# A nanobody on the helical face of a bacterial PIN domain protein

Target, a PIN domain protein from bacteria (possibly one domain of a longer chain): MILIDSCGWLEFLADGPLAEDFAPYFKKPEEILTPAIVIYEVTKKIWQEQGKEKALLIAAQMQQTKIVPLDINLALGAAEVAIRYGLPMADAIIYATGSAFGCRVVTSDQHFKDLPGVIYFAK

Starting binder, a nanobody: EVQLVESGGGLVQAGGSLRLSCAASGSISDALSMGWYRQAPGKQRVVVASIFEFGTPFYSNSVKGRFTISRDNAKNTVYLQMNSLKPEDTAVYYCWLLNIKGDIYWGQGTQVTVSS

Predicted complex (target, then binder):
């Protein structure tokens, strides 16, 4: 299983400059781990740029992946990684979710660039 | 490279307890996380519990309050204490480790069978 960060979803869905780099990780949706906050971030961005109907359709497609809600245990783990690595709240939740499930994080977000267990693509 | 060896599985009656151990061939001090997945017959592997780099535990909802994960860095070992076992807990339990390079190591698994 692999965790695809919000930026990876957006690059793939928009056929952006990094779409080819992210594409291999989308081959088996059932092997994608998706924190609920990633659905929030992707849905919000698509809603702002392309409207509500498109955003909700994409959110429904993301539910073909393994969705992980934020619970108390993940919140505690996110606090640990935020303090340890100096991460903003959303990034800490995403990284902690990957750690809890033994998943690597695939991203182009510079906050993750030098973190262990990250597959990083530079923009 | 790290090898993981599970032990402590077996047959137990419902309501009973087991303690699983996962011994690593090298230091676990630098592991990003370690934990347990389980696989019931005909099902996919699902997370049971994990422990973060600095000791914060995570539990799936199905085992929360019944199972306790811990790590002993001096012995390079992760433990899963399983209390109040149910027939639904019957599975092969796999230890895993995510290292600082992002590599994932799996043990061979240990069978846990809970009879009613």
């Amino acid at each position: 299983m692999i965790l695809i960060d919000s930026c990876g979803w957006l690059e793939f869905l928009a056929d952006g400059p990094l779409a080819e780099d992210f594409a291999p990780y989308f081959k088996k949706p059932e092997e994608i781990l998706t924190p609920a906050i990633v659905i929030y971030e992707v849905t919000k961005k698509i809603w702002q740029e392309q409207g509500k109907e498109k955003a909700l359709l994409i959110a429904a497609q993301m539910q073909q992946t393994k969705i992980v809600p934020l619970d108390i245990n993940l919140a505690l783990g996110a606090a640990e990684v935020a303090i340890r690595y100096g991460l903003p709240m959303a990034d800490a939740i995403i990284y902690a979710t990957g750690s809890a499930f033994g998943c690597r994080v695939v991203t182009s977000d510079q906050h993750f660039k030098d973190l262990p267990g990250v597959i990083y693509f530079a923009k | 490279e790290v090898q993981l060896v599970e032990s402590g599985g077996g047959l137990v009656q419902a309501g009973g307890s087991l303690r699983l151990s996962c011994a690593a061939s090298g230091s676990i001090s630098d592991a990003l996380s370690m934990g347990w997945y389980r696989q019931a017959p005909g099902k996919q592997r699902v997370v049971v519990a994990s422990i973060f780099e600095f000791g914060t535990p995570f539990y799936s909802n199905s085992v929360k309050g019944r199972f306790t994960i811990s790590r002993d860095n001096a012995k390079n070992t992760v433990y899963l204490q399983m209390n109040s076992l149910k027939p639904e807990d019957t599975a092969v339990y796999y230890c895993w480790l995510l290292n600082i390079k992002g590599d994932i190591y799996w043990g061979q698994g240990t069978q846990v069978t809970v009879s009613s």

Binder residues are numbered sequentially along the chain shown, not by an antibody scheme. Everything below, structures and outcomes alike, is computed; nothing was measured in an assay. PIN domains are best known as nucleases that cut RNA.

## The site

The target's surface here is built mainly from two helical stretches, one running from N73 to R84 and Y85, the other from Y95 to F101. Loop residues G102, C103 and R104 continue from the second, and P116 and G117 lie at another edge. The patch is mixed: L74, L76 and F101 are greasy, E80 is acidic, R84 and R104 are basic, and several glycines and alanines offer little side chain to grip.

In the starting model, the nanobody's second loop (CDR2) covered the helices. Its F52 lay against the target's G77, A96, S99 and A100, its F58 against L74, A100 and F101, and its F54 against E80 and R84. From the first loop (CDR1), L32 met P116 and S33 hydrogen-bonded to the backbone of S99. From the third (CDR3), W96 covered A100, F101 and G102, while L98 and I104 both touched G102. Each trial below changed the current lead, meaning the best design up to that point.

## First contacts of CDR1 and CDR3

Trial 1 made the edit L to F at position 32, in CDR1. It came out behind in the prediction, so the starting design stayed the current lead. L32 had rested against the target's P116. For F32 the model gave no reliable placement, so the contacts cannot say why the larger aromatic side chain fared worse.

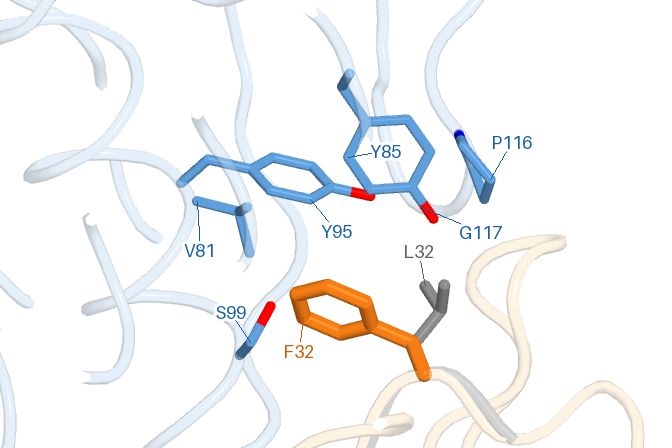
L32F in the binder, laid onto the earlier design's pose, with the old side chain gray, the new one orange and the target's residues, including Y95, S99 and P116, blue. The close-ups each come from a single predicted structure, whose polar contacts are dashed; the discussion ignores those that don't recur across predictions.

Trial 2 turned to CDR3, with L to F at position 98. The edit was superior by the score and became part of the current lead. L98 had touched only the target's G102; F98 reached G102, C103 and R104. A likely reason is size: the broad, flat ring can cover more of a stretch that offers few large side chains of its own.

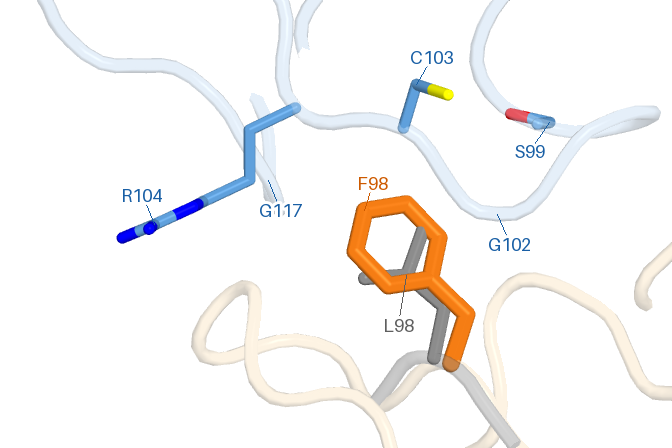
L98F in the binder, beside the target's S99, G102, C103, R104 and G117.

## CDR2 across the helices

Trial 3 made the edit F to Y at position 58. It was predicted to be advantageous and was carried forward. The ring kept its place against the target's L74, A100 and F101, and the tyrosine also touched N73. Tyrosine keeps the aromatic face and adds a polar hydroxyl, which probably suits a spot where greasy residues adjoin an asparagine.

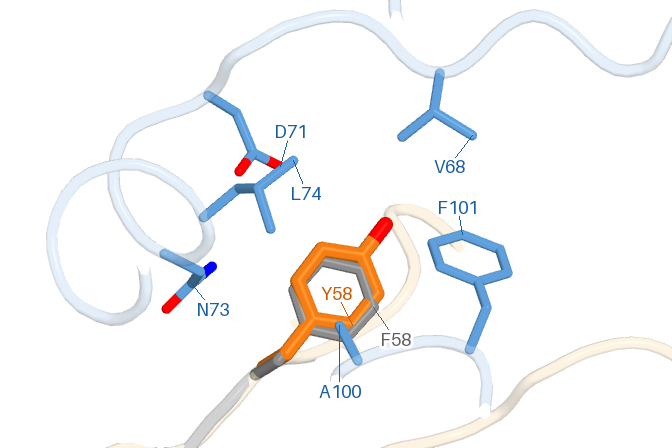
F58Y in the binder, with the target's N73, L74, A100 and F101 among the residues drawn.

Trial 4 combined two edits, F to Y at position 52 in CDR2 and I to R at position 100 in CDR3. The pair came out ahead in the prediction, and both were kept. Y52 held all the packing of F52, against the target's G77, E80, V81, A96, S99 and A100, and its side chain added a hydrogen bond to the backbone of A96. R100 still lay against P116, and its backbone now hydrogen-bonded with that of G117, although its positive charge sat near the target's R84, a like charge. The new polar contact of Y52 may have helped, but the two edits were never separated, so neither can claim the gain.

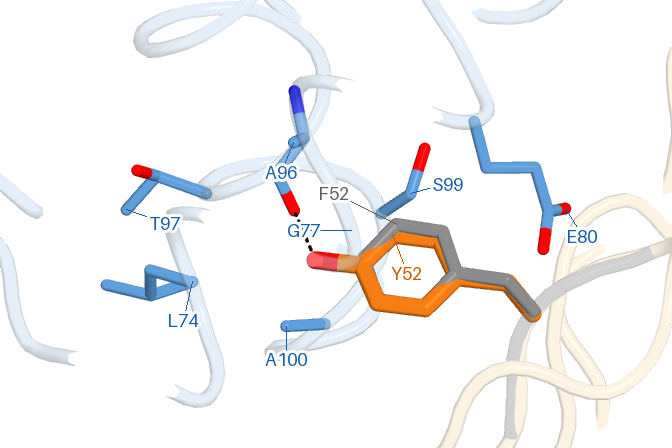
F52Y in the binder, with the target's E80, A96, S99 and A100 among the residues drawn.

Trial 5 made the edit P to I at position 57. It was inferior by the score, and the current lead kept its proline. Both side chains only grazed the target's N73, so the direct contact hardly changed. Elsewhere in the model, S33 no longer lay against S99, and Y52 lost its packing on E80 and V81. Those shifts accompany the predicted loss, but do not show how position 57 would cause it.

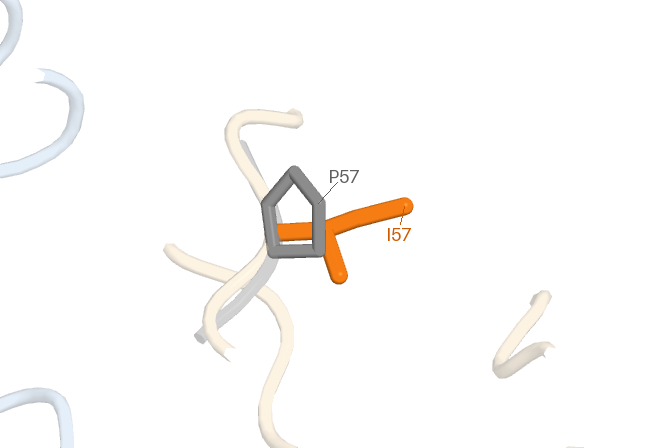
P57I in the binder, where no target residue is close enough to be drawn.

## CDR1 beside S99 and P116

Trial 6 made two edits together, L to W at position 32 in CDR1 and K to Y at position 101 in CDR3. The pair was predicted to be strongly damaging and was dropped. Yet W32 gained contacts: it hydrogen-bonded to the target's Y95 and lay against Y95, S99, P116 and G117, where L32 had met only P116. Y101 made no lasting contact, whereas K101 had brushed R104 and G117. Y52 lost its packing on V81, and W96 its packing on A100. The new contacts at position 32 do not explain so large a loss, and the two edits cannot be told apart.

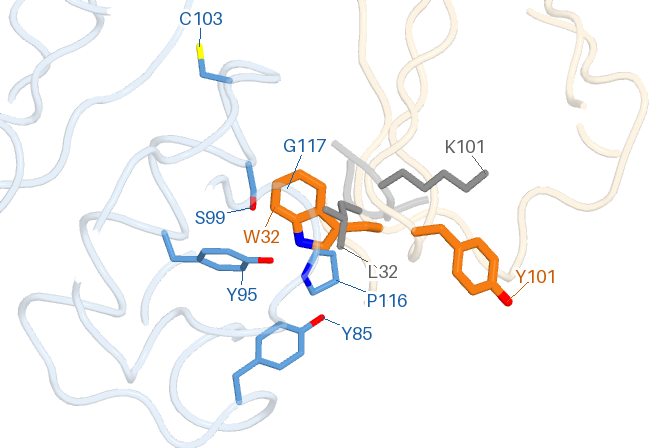
L32W and K101Y in the binder, with the target's Y95, S99, P116 and G117 among the residues drawn.

Trial 7 made the edit S to T at position 33. It came out behind in the prediction, and serine stayed. The side chain of S33 had hydrogen-bonded to the backbone of the target's S99 and rested against that residue; T33 kept only a faint touch. Threonine can still form hydrogen bonds, so its extra methyl group may simply have been too much bulk for this close contact.

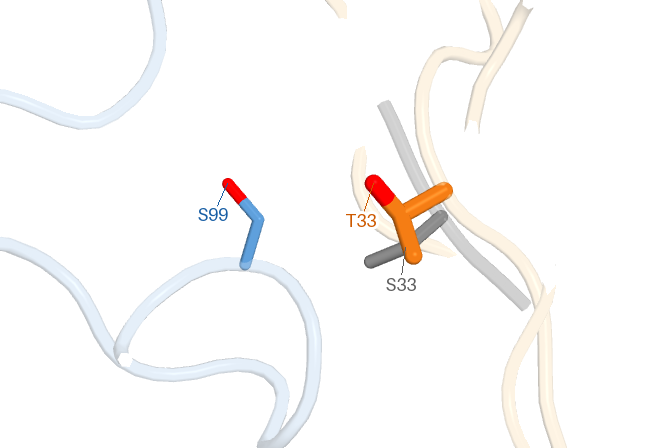
S33T in the binder, beside the target's S99.

## CDR3 along G102 and its neighbors

Trial 8 made the edit I to N at position 104. It was predicted to be harmless, with a result about level with the current lead, which was left unchanged. I104 had lain against the target's G102. N104 gave up that packing but hydrogen-bonded through its side chain to the backbone of G102. One polar contact seems to have stood in for one greasy contact, which may be why little changed overall.

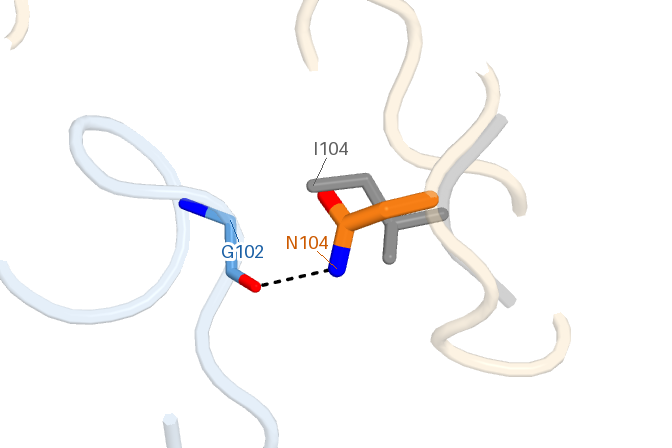
I104N in the binder, beside the target's G102.

Trial 9 made the edit F to L at position 98, returning the starting residue to a lead that had since changed. It was predicted to be severely harmful and was rejected. F98 had covered the target's S99, G102, C103 and R104; L98 kept only G102. Together with trial 2, this supports the inference that the wide aromatic surface matters here.

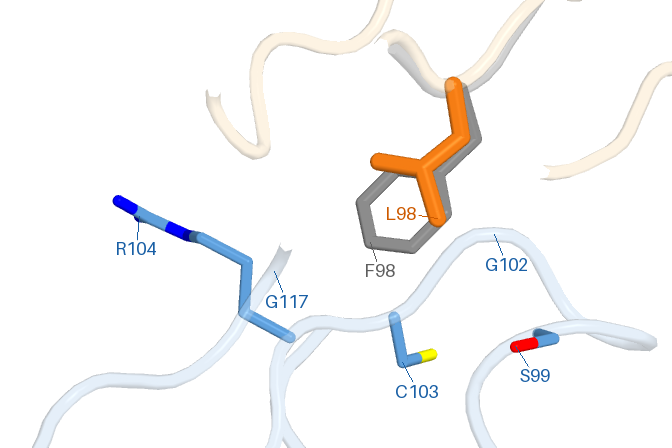
F98L in the binder, with the target's S99, G102, C103 and R104 among the residues drawn.

Trial 10 made the edit K to L at position 101. It was predicted to be tolerated, scoring about the same, and the lead kept its lysine. K101 had only brushed the target's R104 and G117, and L101 only brushed G117. With so little contact at stake, a swap from charged to greasy had little to gain or lose.

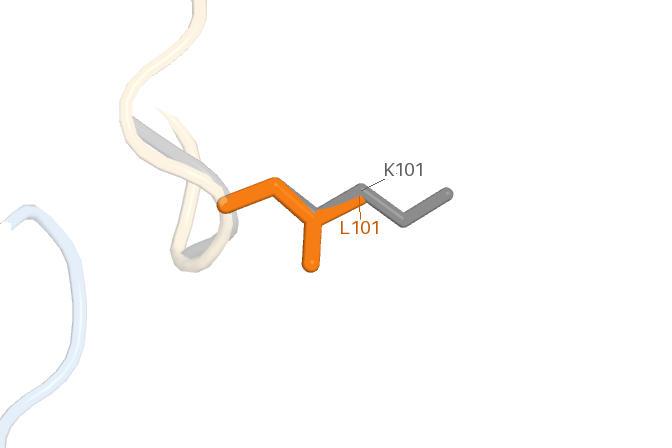
K101L in the binder, where no target residue is close enough to be drawn.

Trial 11 paired R to A at position 100 with G to V at position 102, both in the binder. The pair fell far behind in the prediction, and neither edit was kept. A100 still touched the target's P116 but lost the backbone hydrogen bond with G117. V102 lost the backbone hydrogen bond that the binder's own G102 had made to the target's R104. The lost bonds fit the poor result, but it cannot be divided between the two positions.

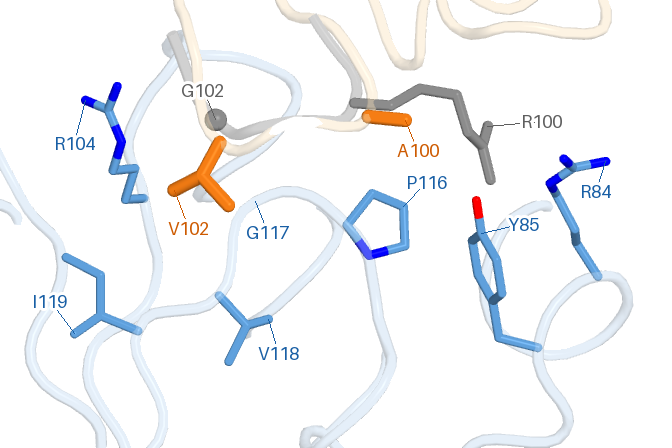
R100A and G102V in the binder, with the target's R84, R104, P116 and G117 among the residues drawn.

Trial 12 made the edit N to A at position 99. It was inferior by the score, and asparagine remained. Neither side chain made a lasting contact with the target. Around it, however, R100 lost its backbone hydrogen bond with G117, and I104 its packing on G102. The edit may therefore have acted indirectly, through the loop, though the contacts alone cannot establish this.

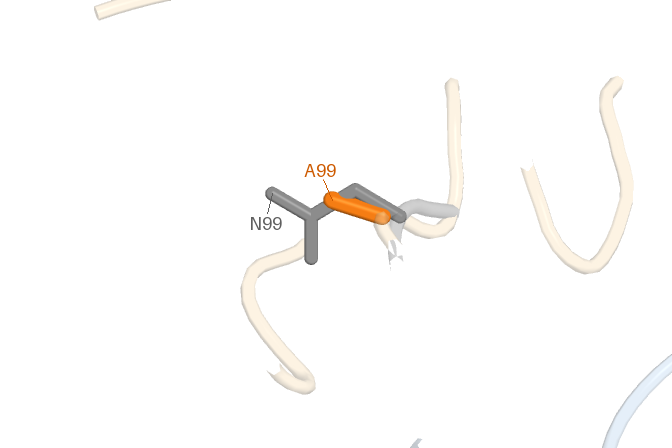
N99A in the binder, where no target residue is close enough to be drawn.

## Aromatic anchors and a loop acid

Trial 13 made the edit Y to R at position 58, in CDR2. It was predicted to be heavily damaging, and tyrosine stayed. Y58 had covered the target's N73, L74, A100 and F101; the model could not place R58 reliably. A charged, non-aromatic side chain is probably a poor substitute beside L74 and F101.

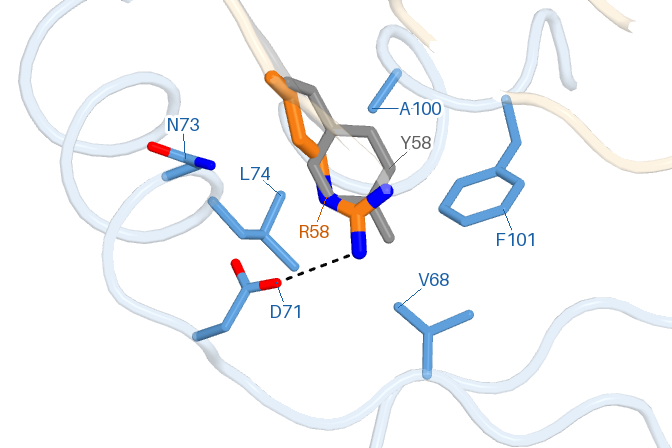
Y58R in the binder, with the target's N73, L74, A100 and F101 among the residues drawn.

Trial 14 made the edit D to E at position 103, in CDR3. It was predicted to be neutral, and aspartate was retained. Neither residue held a lasting contact with the target, and the edit kept the negative charge, so a flat result is unsurprising.

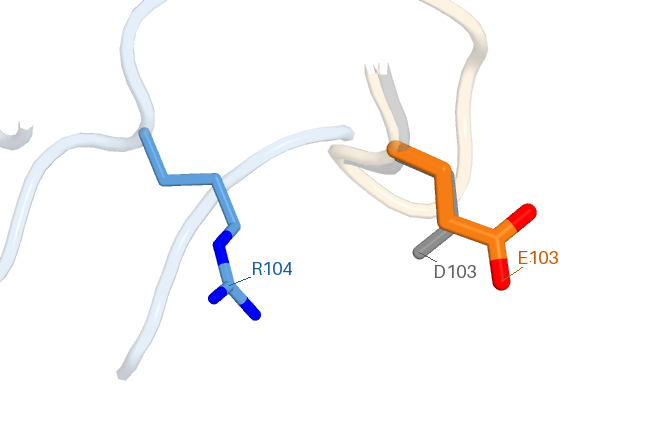
D103E in the binder, beside the target's R104.

Trial 15 made the edit W to V at position 96. It came out far behind in the prediction, and the lead kept its tryptophan. W96 had spread over the target's A100, F101 and G102, while V96 had no dependable placement in the model. Valine is much smaller and has no ring, so it probably could not cover the same surface.

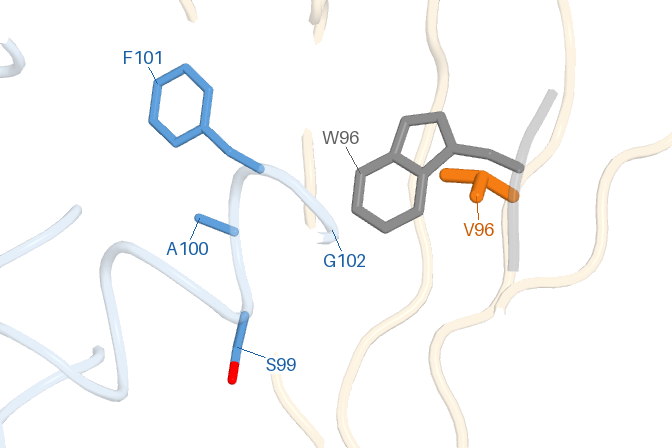
W96V in the binder, beside the target's S99, A100, F101 and G102.

## The E80 edge and the rim of CDR3

Trial 16 joined three edits: F to L at position 54, P to I at position 57 and I to N at position 104. The set was predicted to be helpful and became the current lead. L54 kept what F54 had, packing on the target's E80 and R84 and a backbone hydrogen bond to E80. I57 still only grazed N73. N104 hydrogen-bonded to the backbone of G102 and, this time, also lay against it. Nearby, the backbone of G55 gained a hydrogen bond to E80. Alone, P57I had scored worse and I104N about the same, so the gain may come from F54L or from the combination; F54L was never tried by itself.

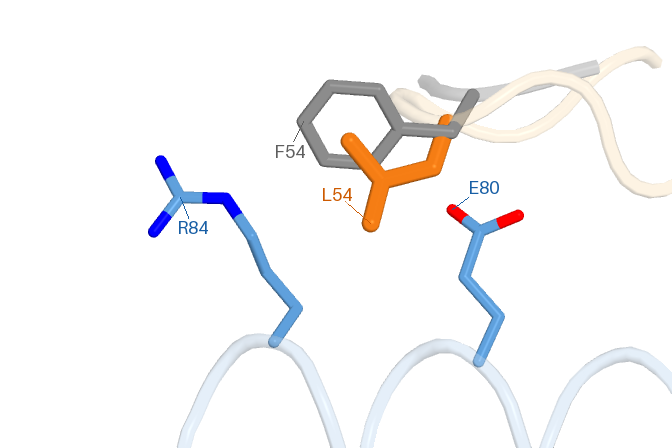
F54L in the binder, beside the target's E80 and R84.

Trial 17 made the edit K to S at position 101. It was predicted to make no real difference, and the lead was not changed. S101 brushed the target's R104 and G117 just as K101 had. N104 lost its packing on G102, with no clear effect on the result.

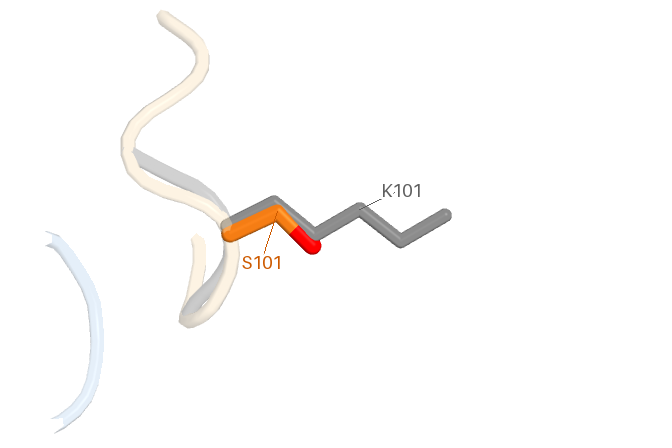
K101S in the binder, where no target residue is close enough to be drawn.

## The final design

The best design overall was the lead set in trial 16, predicted to be far better than the start. It carries Y52, L54, I57, Y58, F98, R100 and N104, and its interface was modelled with confidence. In that model the binder's E53 also forms a salt bridge with the target's R84.

Final binder: EVQLVESGGGLVQAGGSLRLSCAASGSISDALSMGWYRQAPGKQRVVVASIYELGTIYYSNSVKGRFTISRDNAKNTVYLQMNSLKPEDTAVYYCWLFNRKGDNYWGQGTQVTVSS

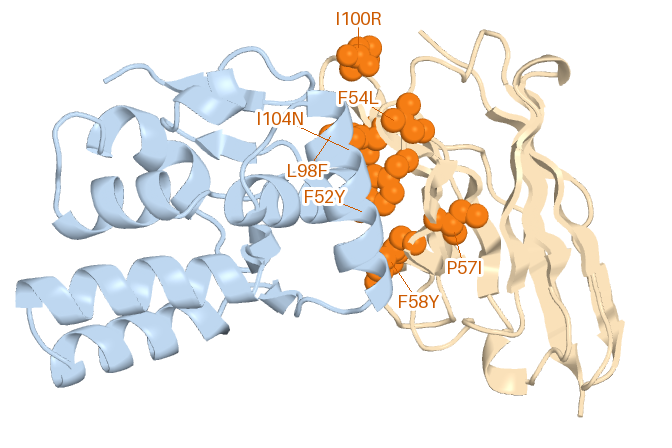
The whole final complex, with the target pale blue, the binder pale orange and the side chains that differ from the start shown as orange spheres.

## What this target wants from a binder

The predictions favor broad aromatic side chains at three positions. Position 58 did best with tyrosine, ahead of phenylalanine, and arginine was far worse. Position 98 favored phenylalanine over leucine in both directions. Position 96 favored tryptophan strongly over valine. Together these cover L74, F101 and the stretch from G102 to R104.

Close to S99, a small side chain that can hydrogen-bond looks best: serine at 33 was preferred to threonine. At 32, leucine beat phenylalanine; tryptophan also fared badly, though only alongside a change at 101. Tyrosine at 52 and arginine at 100 belong to the favored design, but their separate worth is unknown, as is that of leucine at 54. Isoleucine at 57 looked unfavorable alone and acceptable only in company. At 104, isoleucine and asparagine were about equal when compared directly.

Positions 101 and 103 appear forgiving: leucine or serine at 101, and glutamate at 103, changed little. Lack of contact is no guarantee of freedom, though, since alanine at 99 was predicted to cost something. What to avoid, on this evidence, is shrinking or charging the aromatic anchors, adding bulk at 33, and judging an edit by its new contacts alone, as the tryptophan at 32 showed.